# Designing a minibinder for a DUF4440 domain-containing protein

The site on this DUF4440 domain-containing protein poses a mixed chemical problem. Its strands expose aromatic side chains, which shed water readily, while the neighbouring helix and loops carry acids and lysines, which are costly to bury without a partner. A binder has to accommodate both kinds of surface.

Target sequence: MLRFTLITLALVLPTTAWSQEVDAKKLAQTILDQGSAMYDTKNAAAMAATYTDDAKIFWYSKKDSGEVELGTKSGRAEIEGIYRDLFKDPNEKTTSKNSVEYARFIAPDLMIVQGIFQPNVANPGKFPFVQLRIKEGDKWLMKTLQFFVVSQD

Starting binder, 65 residues: DLESLMFDILRKFRKEGITKYKEILRRLKEEYGIDADDPEFREFRPEFLLILPLVYGGRYAKFDD

The predicted pose of the binder on its target:
């Protein structure tokens, strides 16, 4: 009987720091798929927890004059308030969708994401967005979120 | 507060089938005393322009013209 000696090889593989091997778009799509699934639970506190404590939401709307107006919300508490108001219809079951169009690591803990959010795939309404994600521990939280509120006919 | 009230009002109008922007404004003024031409509403307008598409989901004739 041949005795096999177990060779424990501690391979230190080269790791490409903040490298192109991490697909920012693939990571962003995974994170945002989890975000849309959470949105569908209609849990305002859970949604607010996906933002940093000091997060800001910006939205741009176009008036009939062509002038662009800017709205803002600042801080997790104000952001939760938006979701509480939005989720007040307890009987409406909807399916949301995030589609990531572009993502890039600016730094190992900082990612910019561009995409489109559909609050309900049964409806035509779509919200183009840009968001900045920052890594806090093992979580990527929204530091800023910019919605582009396009007029819909 | 006005933001929470606006969500409730627009949700009601949507369920009633009101889909024209000018009709939404008319009913806001007549039924709730909210006049889109008042200076106080002007400061709230960014919130209104966010809430409206959120509530209606693209099911309204925005601004009509």
């Amino acid at each position: 009987m041949l005795r096999f000696t177990l060779i424990t090889l501690a391979l230190v593989l080269p790791t490409t720091a903040w490298s192109q091997e991490v697909d920012a778009k693939k990571l962003a799509q995974t994170i945002l798929d989890q975000g849309s699934a959470m949105y569908d639970t209609k849990n305002a506190a859970a949604m607010a927890a996906t933002y940093t404590d000091d997060a800001k939401i910006f939205w741009y709307s176009k008036k009939d004059s062509g002038e662009v107006e800017l709205g803002t919300k600042s801080g997790r508490a104000e952001i939760e308030g938006i979701y509480r108001d939005l989720f007040k219809d307890p009987n409406e079951k909807t399916t949301s969708k995030n589609s990531v169009e572009y993502a890039r690591f600016i730094a190992p803990d900082l990612m910019i994401v561009q995409g489109i959010f559909q609050p309900n795939v049964a409806n035509p309404g779509k919200f183009p967005f840009v968001q900045l994600r920052i890594k806090e521990g093992d979580k990527w939280l929204m530091k800023t979120l910019q919605f582009f509120v396009v007029s819909q006919d | 507060d006005l933001e929470s009230l606006m969500f409730d009002i627009l949700r009601k109008f949507r369920k009633e089938g009101i889909t024209k922007y000018k009709e939404i404004l008319r009913r806001l003024k007549e039924e709730y005393g909210i006049d889109a031409d008042d200076p106080e509403f002007r400061e709230f307008r960014p919130e209104f322009l966010l809430i409206l598409p959120l509530v209606y989901g693209g099911r309204y004739a925005k601004f009509d013209d």

The binder's first helix faces the target's Asp85, Lys88 and Asp89, and its third helix lies across the target's Trp59 and Phe127. Every structure and every change in binding here comes from computation, not measurement. Each design makes replacements in the best design so far and is compared with it.

1. What happens with Leu54Val in the binder's third helix and Arg59Tyr in the following loop? Result: the modelled interaction gets weaker. Leu54 packs against target Phe127, while Arg59 only grazes target Asn123. A shorter valine may fail to reach the ring, but the new pose is uncertain and neither replacement can be singled out.

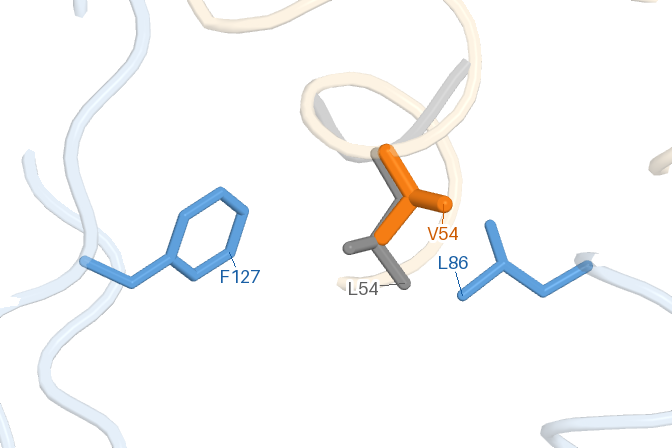
Leu54Val overlaid on the earlier pose near target Leu86 and Phe127, with the old side chain gray, the new one orange and target residues blue. Throughout, dashed lines are the polar contacts of just the one model drawn; the text follows the consensus of the predictions, so the two can differ.

2. How does the binder respond to Pro46Trp in the third helix with Lys62Met in the tail? Result: predicted binding weakens. Pro46 rests on target Trp59 and makes a backbone hydrogen bond to it, and Lys62 forms a salt bridge with target Asp153. Added bulk or lost charge could be responsible, though no reliable pose emerges to tell them apart.

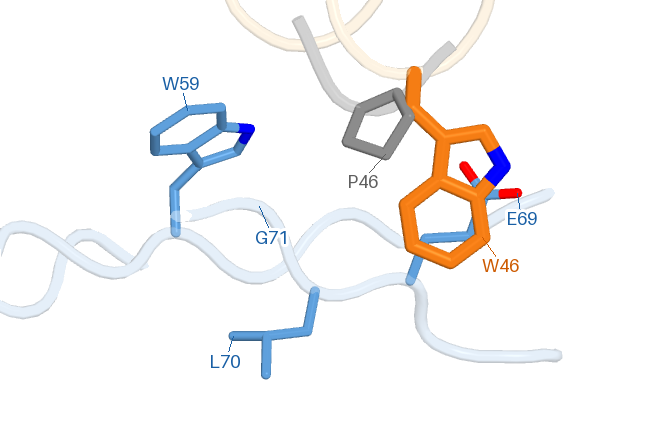
Pro46Trp overlaid on the earlier pose, with target Trp59, Glu69 and Leu70.

3. Does Arg45Lys, swapping one positive side chain for another, matter? Result: the modelled interaction holds about level. Arg45 packs against target Glu69 and pairs with its charge, whereas lysine finds no lasting partner. That salt bridge therefore seems to contribute little, and the starting design stays in place.

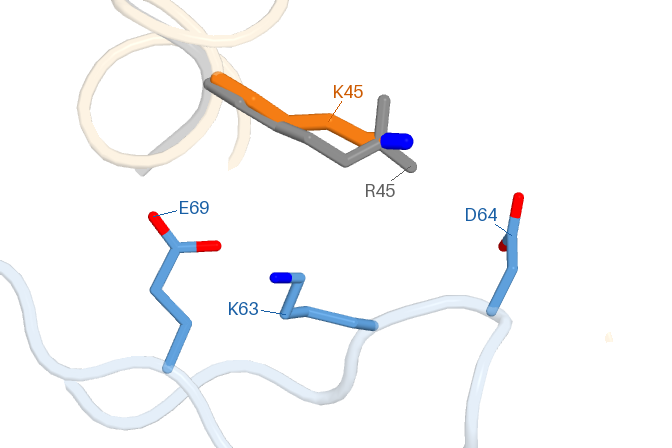
Arg45Lys beside target Lys63, Asp64 and Glu69.

4. What does Leu50Phe do in the middle of the third helix? Result: it weakens the modelled interaction. Leu50 lies against target Trp59. Phenylalanine is also hydrophobic, so its broad, rigid shape is a plausible problem, but the design cannot be placed with confidence.

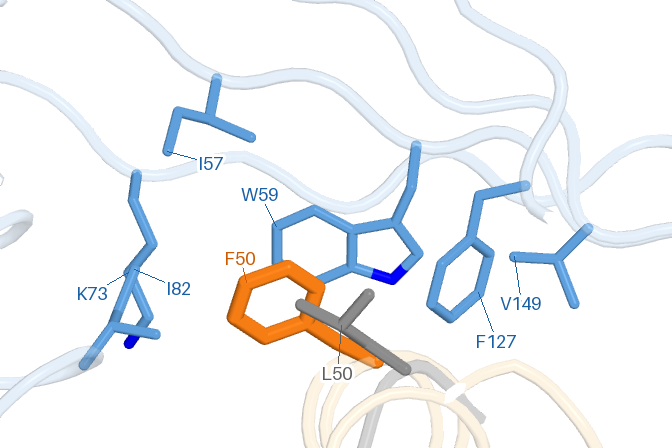
Leu50Phe among target Trp59, Ile82, Phe127 and Val149.

5. And Gly57Ser, in the loop after that helix? Result: the modelled interaction gets weaker. Gly57 makes a backbone-to-backbone hydrogen bond with target Gly125. Such a close approach may need glycine's flexibility or its lack of a side chain, although the serine design's pose is too doubtful to confirm this.

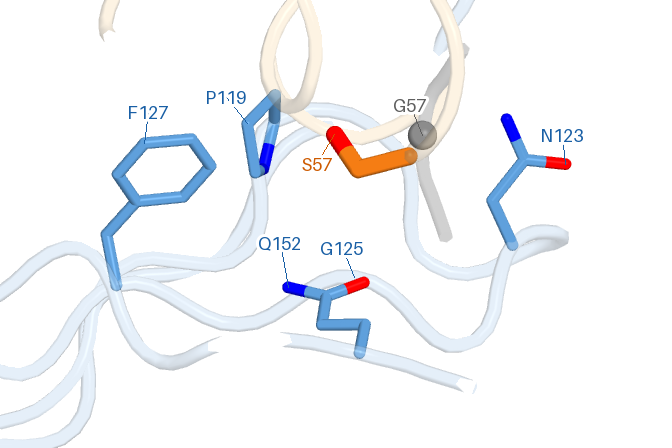
Gly57Ser overlaid on the earlier pose near target Asn123, Gly125 and Phe127.

6. How do Leu50Ile and the tail replacement Tyr60Arg fare together? Result: computed binding is weaker, and the pose is unreliable. Tyr60 has no persistent target contact, while Leu50 sits on target Trp59. Isoleucine branches closer to the backbone and may fit that ring less well, but the arginine could also be responsible.

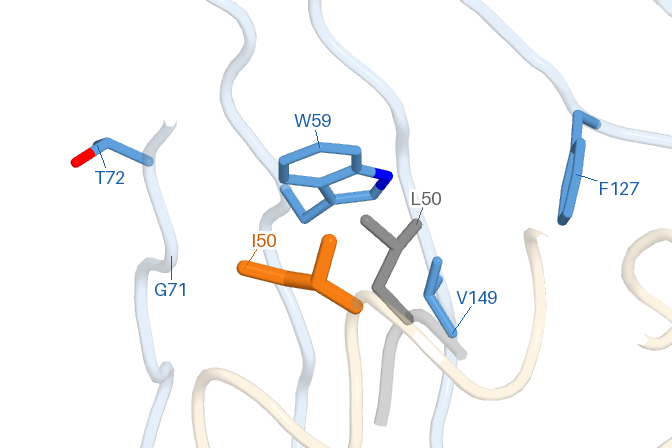
Leu50Ile with target Trp59, Phe127 and Val149.

7. What about Arg45His, which puts a small ring in the third helix? Result: the modelled interaction weakens, with no dependable pose. Histidine is mostly neutral and is unlikely to keep arginine's salt bridge to target Glu69. Yet lysine loses that bridge at no apparent cost, so the contacts leave this outcome unexplained.

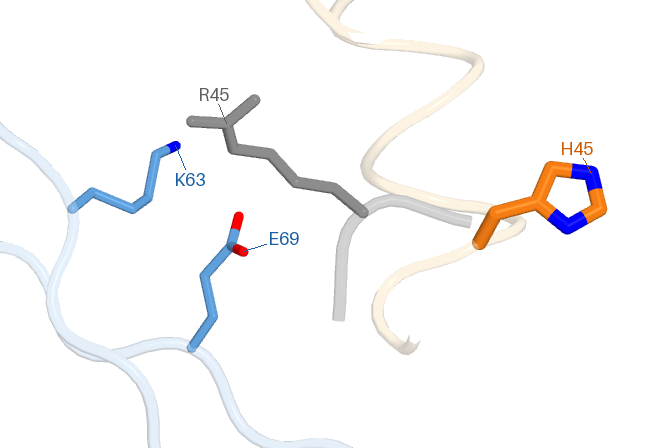
Arg45His overlaid on the earlier pose beside target Lys63 and Glu69.

8. What follows from Pro53Ala, late in the third helix? Result: the modelled interaction gets much stronger. Pro53 packs on target Phe127, and alanine keeps that contact while adding target Val149. Elsewhere, binder Leu50 reaches target Phe147, binder Tyr60 meets target Val149, and binder Tyr21 meets target Gln152. Alanine is small and restores the backbone NH that proline lacks, which may let the helix settle better against the strands. This becomes the best design so far.

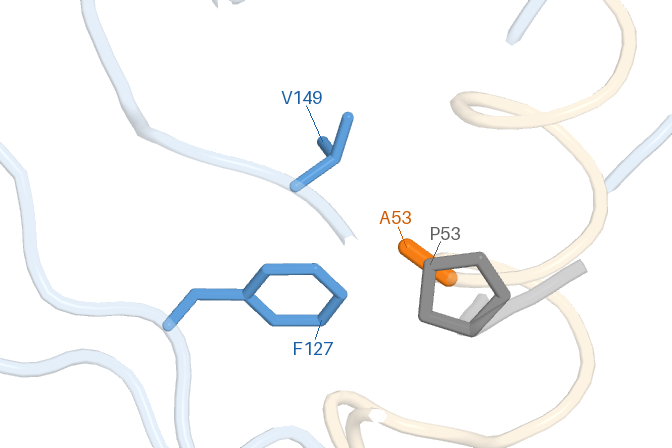
Pro53Ala against target Phe127 and Val149.

9. With Ala53 carried forward, what is the effect of Glu3Tyr in the first helix? Result: predicted binding becomes much weaker. Glu3 forms a salt bridge with target Lys73, though it also lies near the like charge of target Asp85. Tyrosine merely packs against the lysine, which now pairs with binder Glu47. Neither the new bridge nor relief from repulsion appears to make up for losing the acid at position 3.

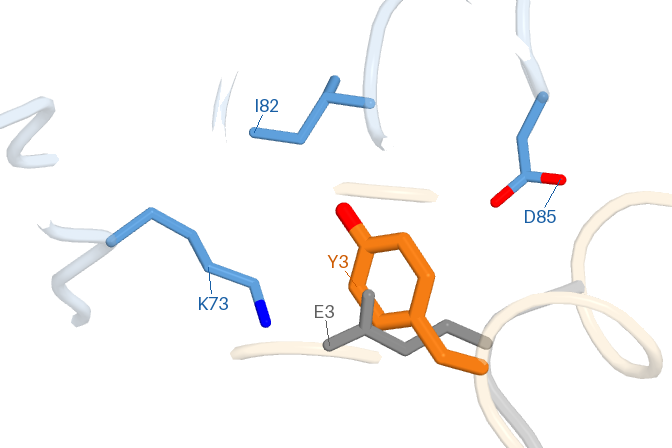
Glu3Tyr near target Lys73, Ile82 and Asp85.

10. How does the neighbouring Ser4Tyr turn out? Result: the modelled interaction gets weaker. Ser4 hydrogen-bonds to target Asp85, whereas the longer tyrosine packs against target Lys88 and hydrogen-bonds there instead. The short link to the acid seems to be worth more than the larger contact.

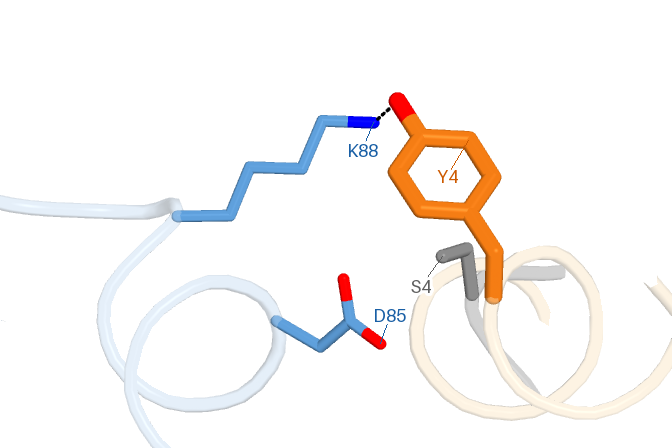
Ser4Tyr with target Asp85 and Lys88.

11. What happens when the third helix takes both Glu47Phe and Leu50Trp? Result: a large weakening of the modelled interaction. Glu47 only brushes target Trp59 and Lys73, while Leu50 packs against target Trp59 and Phe147. Crowding would be consistent with the Leu50Phe design, but there is no trustworthy pose and both replacements may contribute.

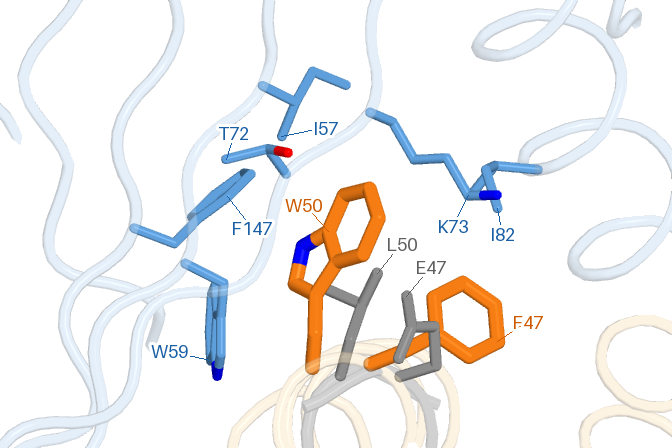
Glu47Phe and Leu50Trp among target Trp59, Lys73, Ile82 and Phe147.

12. What does Leu49Met, also in the third helix, change? Result: the modelled interaction gets stronger. Leu49 now makes only glancing contact with target Ser61 and Val149, whereas methionine packs against Ser61. Its flexible, unbranched chain may follow the strand surface more closely. Binder Tyr21 and Tyr60 lose their packing on target Gln152 and Val150, respectively, but Met49 joins Ala53 in the best design so far.

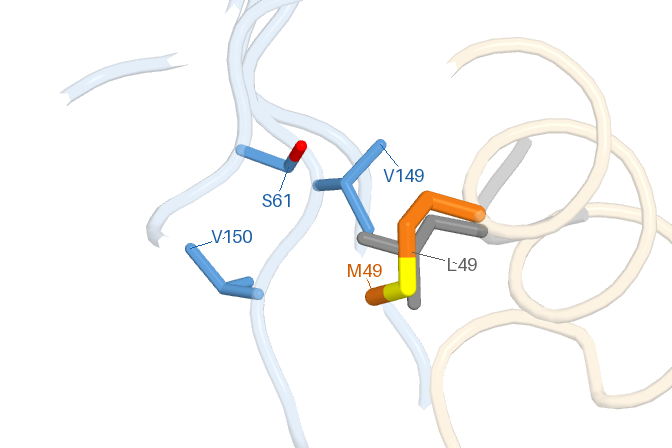
Leu49Met beside target Ser61, Val149 and Val150.

13. Does Tyr60Phe, which removes a hydroxyl from the tail, make a difference? Result: predicted binding is essentially unchanged. Tyr60 packs on target Ser151 at this stage, and phenylalanine holds no consistent contact. This tail contact looks dispensable, and the design is not carried forward.

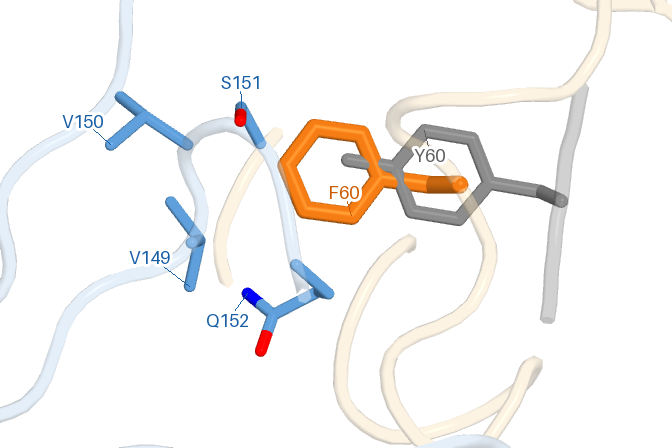
Tyr60Phe near target Val149, Val150, Ser151 and Gln152.

14. What comes of Ala53Glu in the third helix? Result: the modelled interaction gets far weaker. Ala53 sits against target Phe127 and Val149, neither of which can satisfy a carboxylate. Burying a larger, charged group there is a likely cause, although the new pose is unresolved.

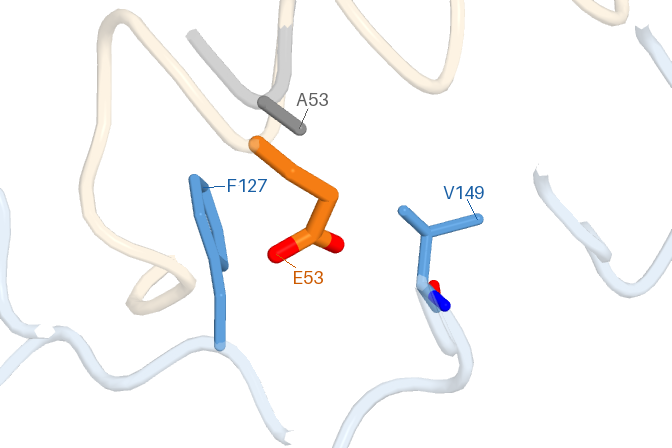
Ala53Glu with target Phe127 and Val149.

15. How about Ala53Phe together with Arg14Lys in the first helix? Result: computed binding weakens. Phenylalanine keeps alanine's contacts with target Phe127 and Val149 and adds target Phe147. However, Lys14 does not keep arginine's salt bridge to target Glu92, and binder Lys15 loses its bridge to target Asp89. The extra packing brings no net gain, but the cost cannot be assigned to either replacement alone.

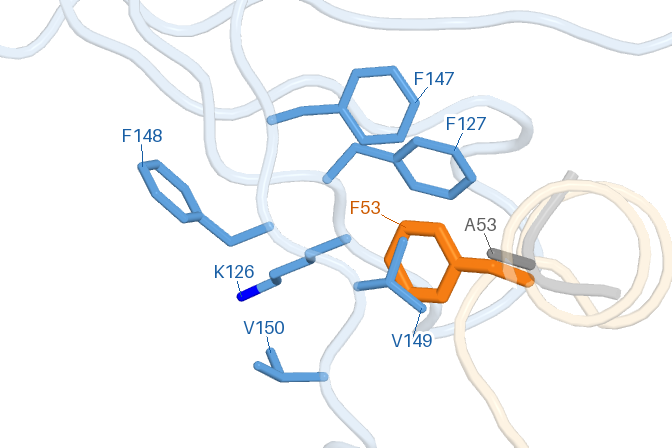
Ala53Phe among target Phe127, Phe147 and Val149.

16. What do Pro46Phe in the third helix and Gly57Glu in the following loop do? Result: the modelled interaction weakens sharply. Pro46 packs on target Trp59 and Glu69 and keeps its backbone hydrogen bond to Trp59, while Gly57 skims the target around Gly125. Both positions may be short of room, though without a credible pose their effects cannot be separated.

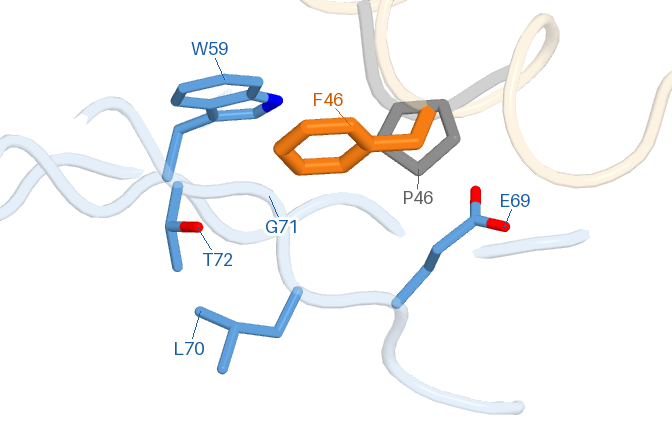
Pro46Phe overlaid on the earlier pose, with target Trp59, Glu69 and Leu70.

17. What is the effect of Arg42Glu with Arg45His, early in the third helix? Result: the modelled interaction gets stronger. Arg42 hardly reaches target Glu69, whereas Glu42 forms a salt bridge with target Lys63. Arg45 by now only packs on Glu69, while His45 packs on both Lys63 and Glu69 and hydrogen-bonds to the latter. Binder Pro46 also gains packing on target Leu70, binder Glu47 settles on target Trp59, and binder Gly57 regains its backbone bond to target Gly125. Removing positive charge near Lys63 may help. Arg45His alone weakened predicted binding in the starting design, so the credit belongs to the pair in this background, and both are kept.

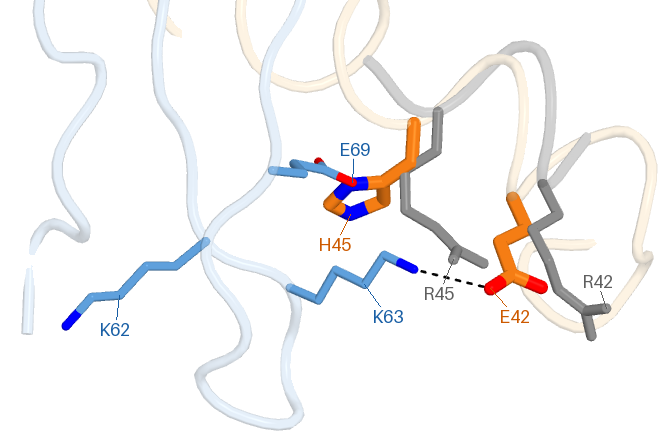
Arg42Glu and Arg45His beside target Lys62, Lys63 and Glu69.

Design 17 is the best overall, carrying Arg42Glu, Arg45His, Leu49Met and Pro53Ala. Its modelled interaction is much stronger than that of the starting design, and its interface is predicted with confidence.

Final sequence: DLESLMFDILRKFRKEGITKYKEILRRLKEEYGIDADDPEFEEFHPEFMLILALVYGGRYAKFDD

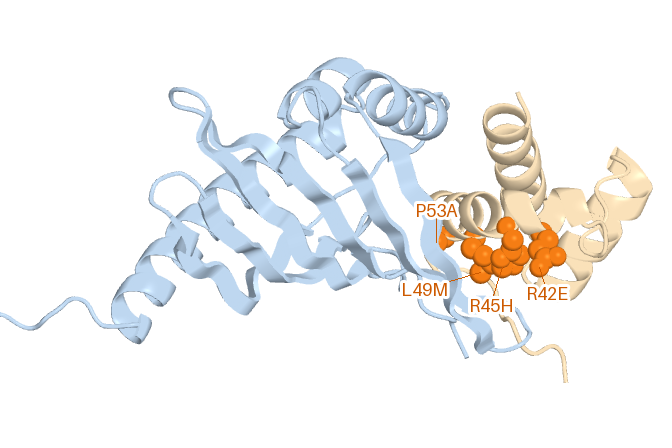
The final complex, with the target pale blue, the binder pale orange and the side chains that differ from the start shown as orange spheres.

What does this target want from a binder? The predictions favor modestly sized nonpolar side chains over its strands: alanine at binder position 53 against target Phe127 and Val149, leucine at 50 against target Trp59 and Phe147, and methionine at 49 against target Ser61. They also support keeping binder Pro46, Leu54 and Gly57, although the first two were only replaced alongside other residues.

Around that core, the predictions favor matched polar partners. Binder Glu3 pairs with target Lys73, Ser4 with target Asp85, and the Glu42 and His45 combination with target Lys63 and Glu69. Binder Asp8, Arg14 and Lys15 make further salt bridges whose individual value is untested. The replacements to avoid, on these predictions, are proline or an acid at 53, aromatic rings at 50, side chains at 57, and tyrosine in place of the polar residues at 3 and 4.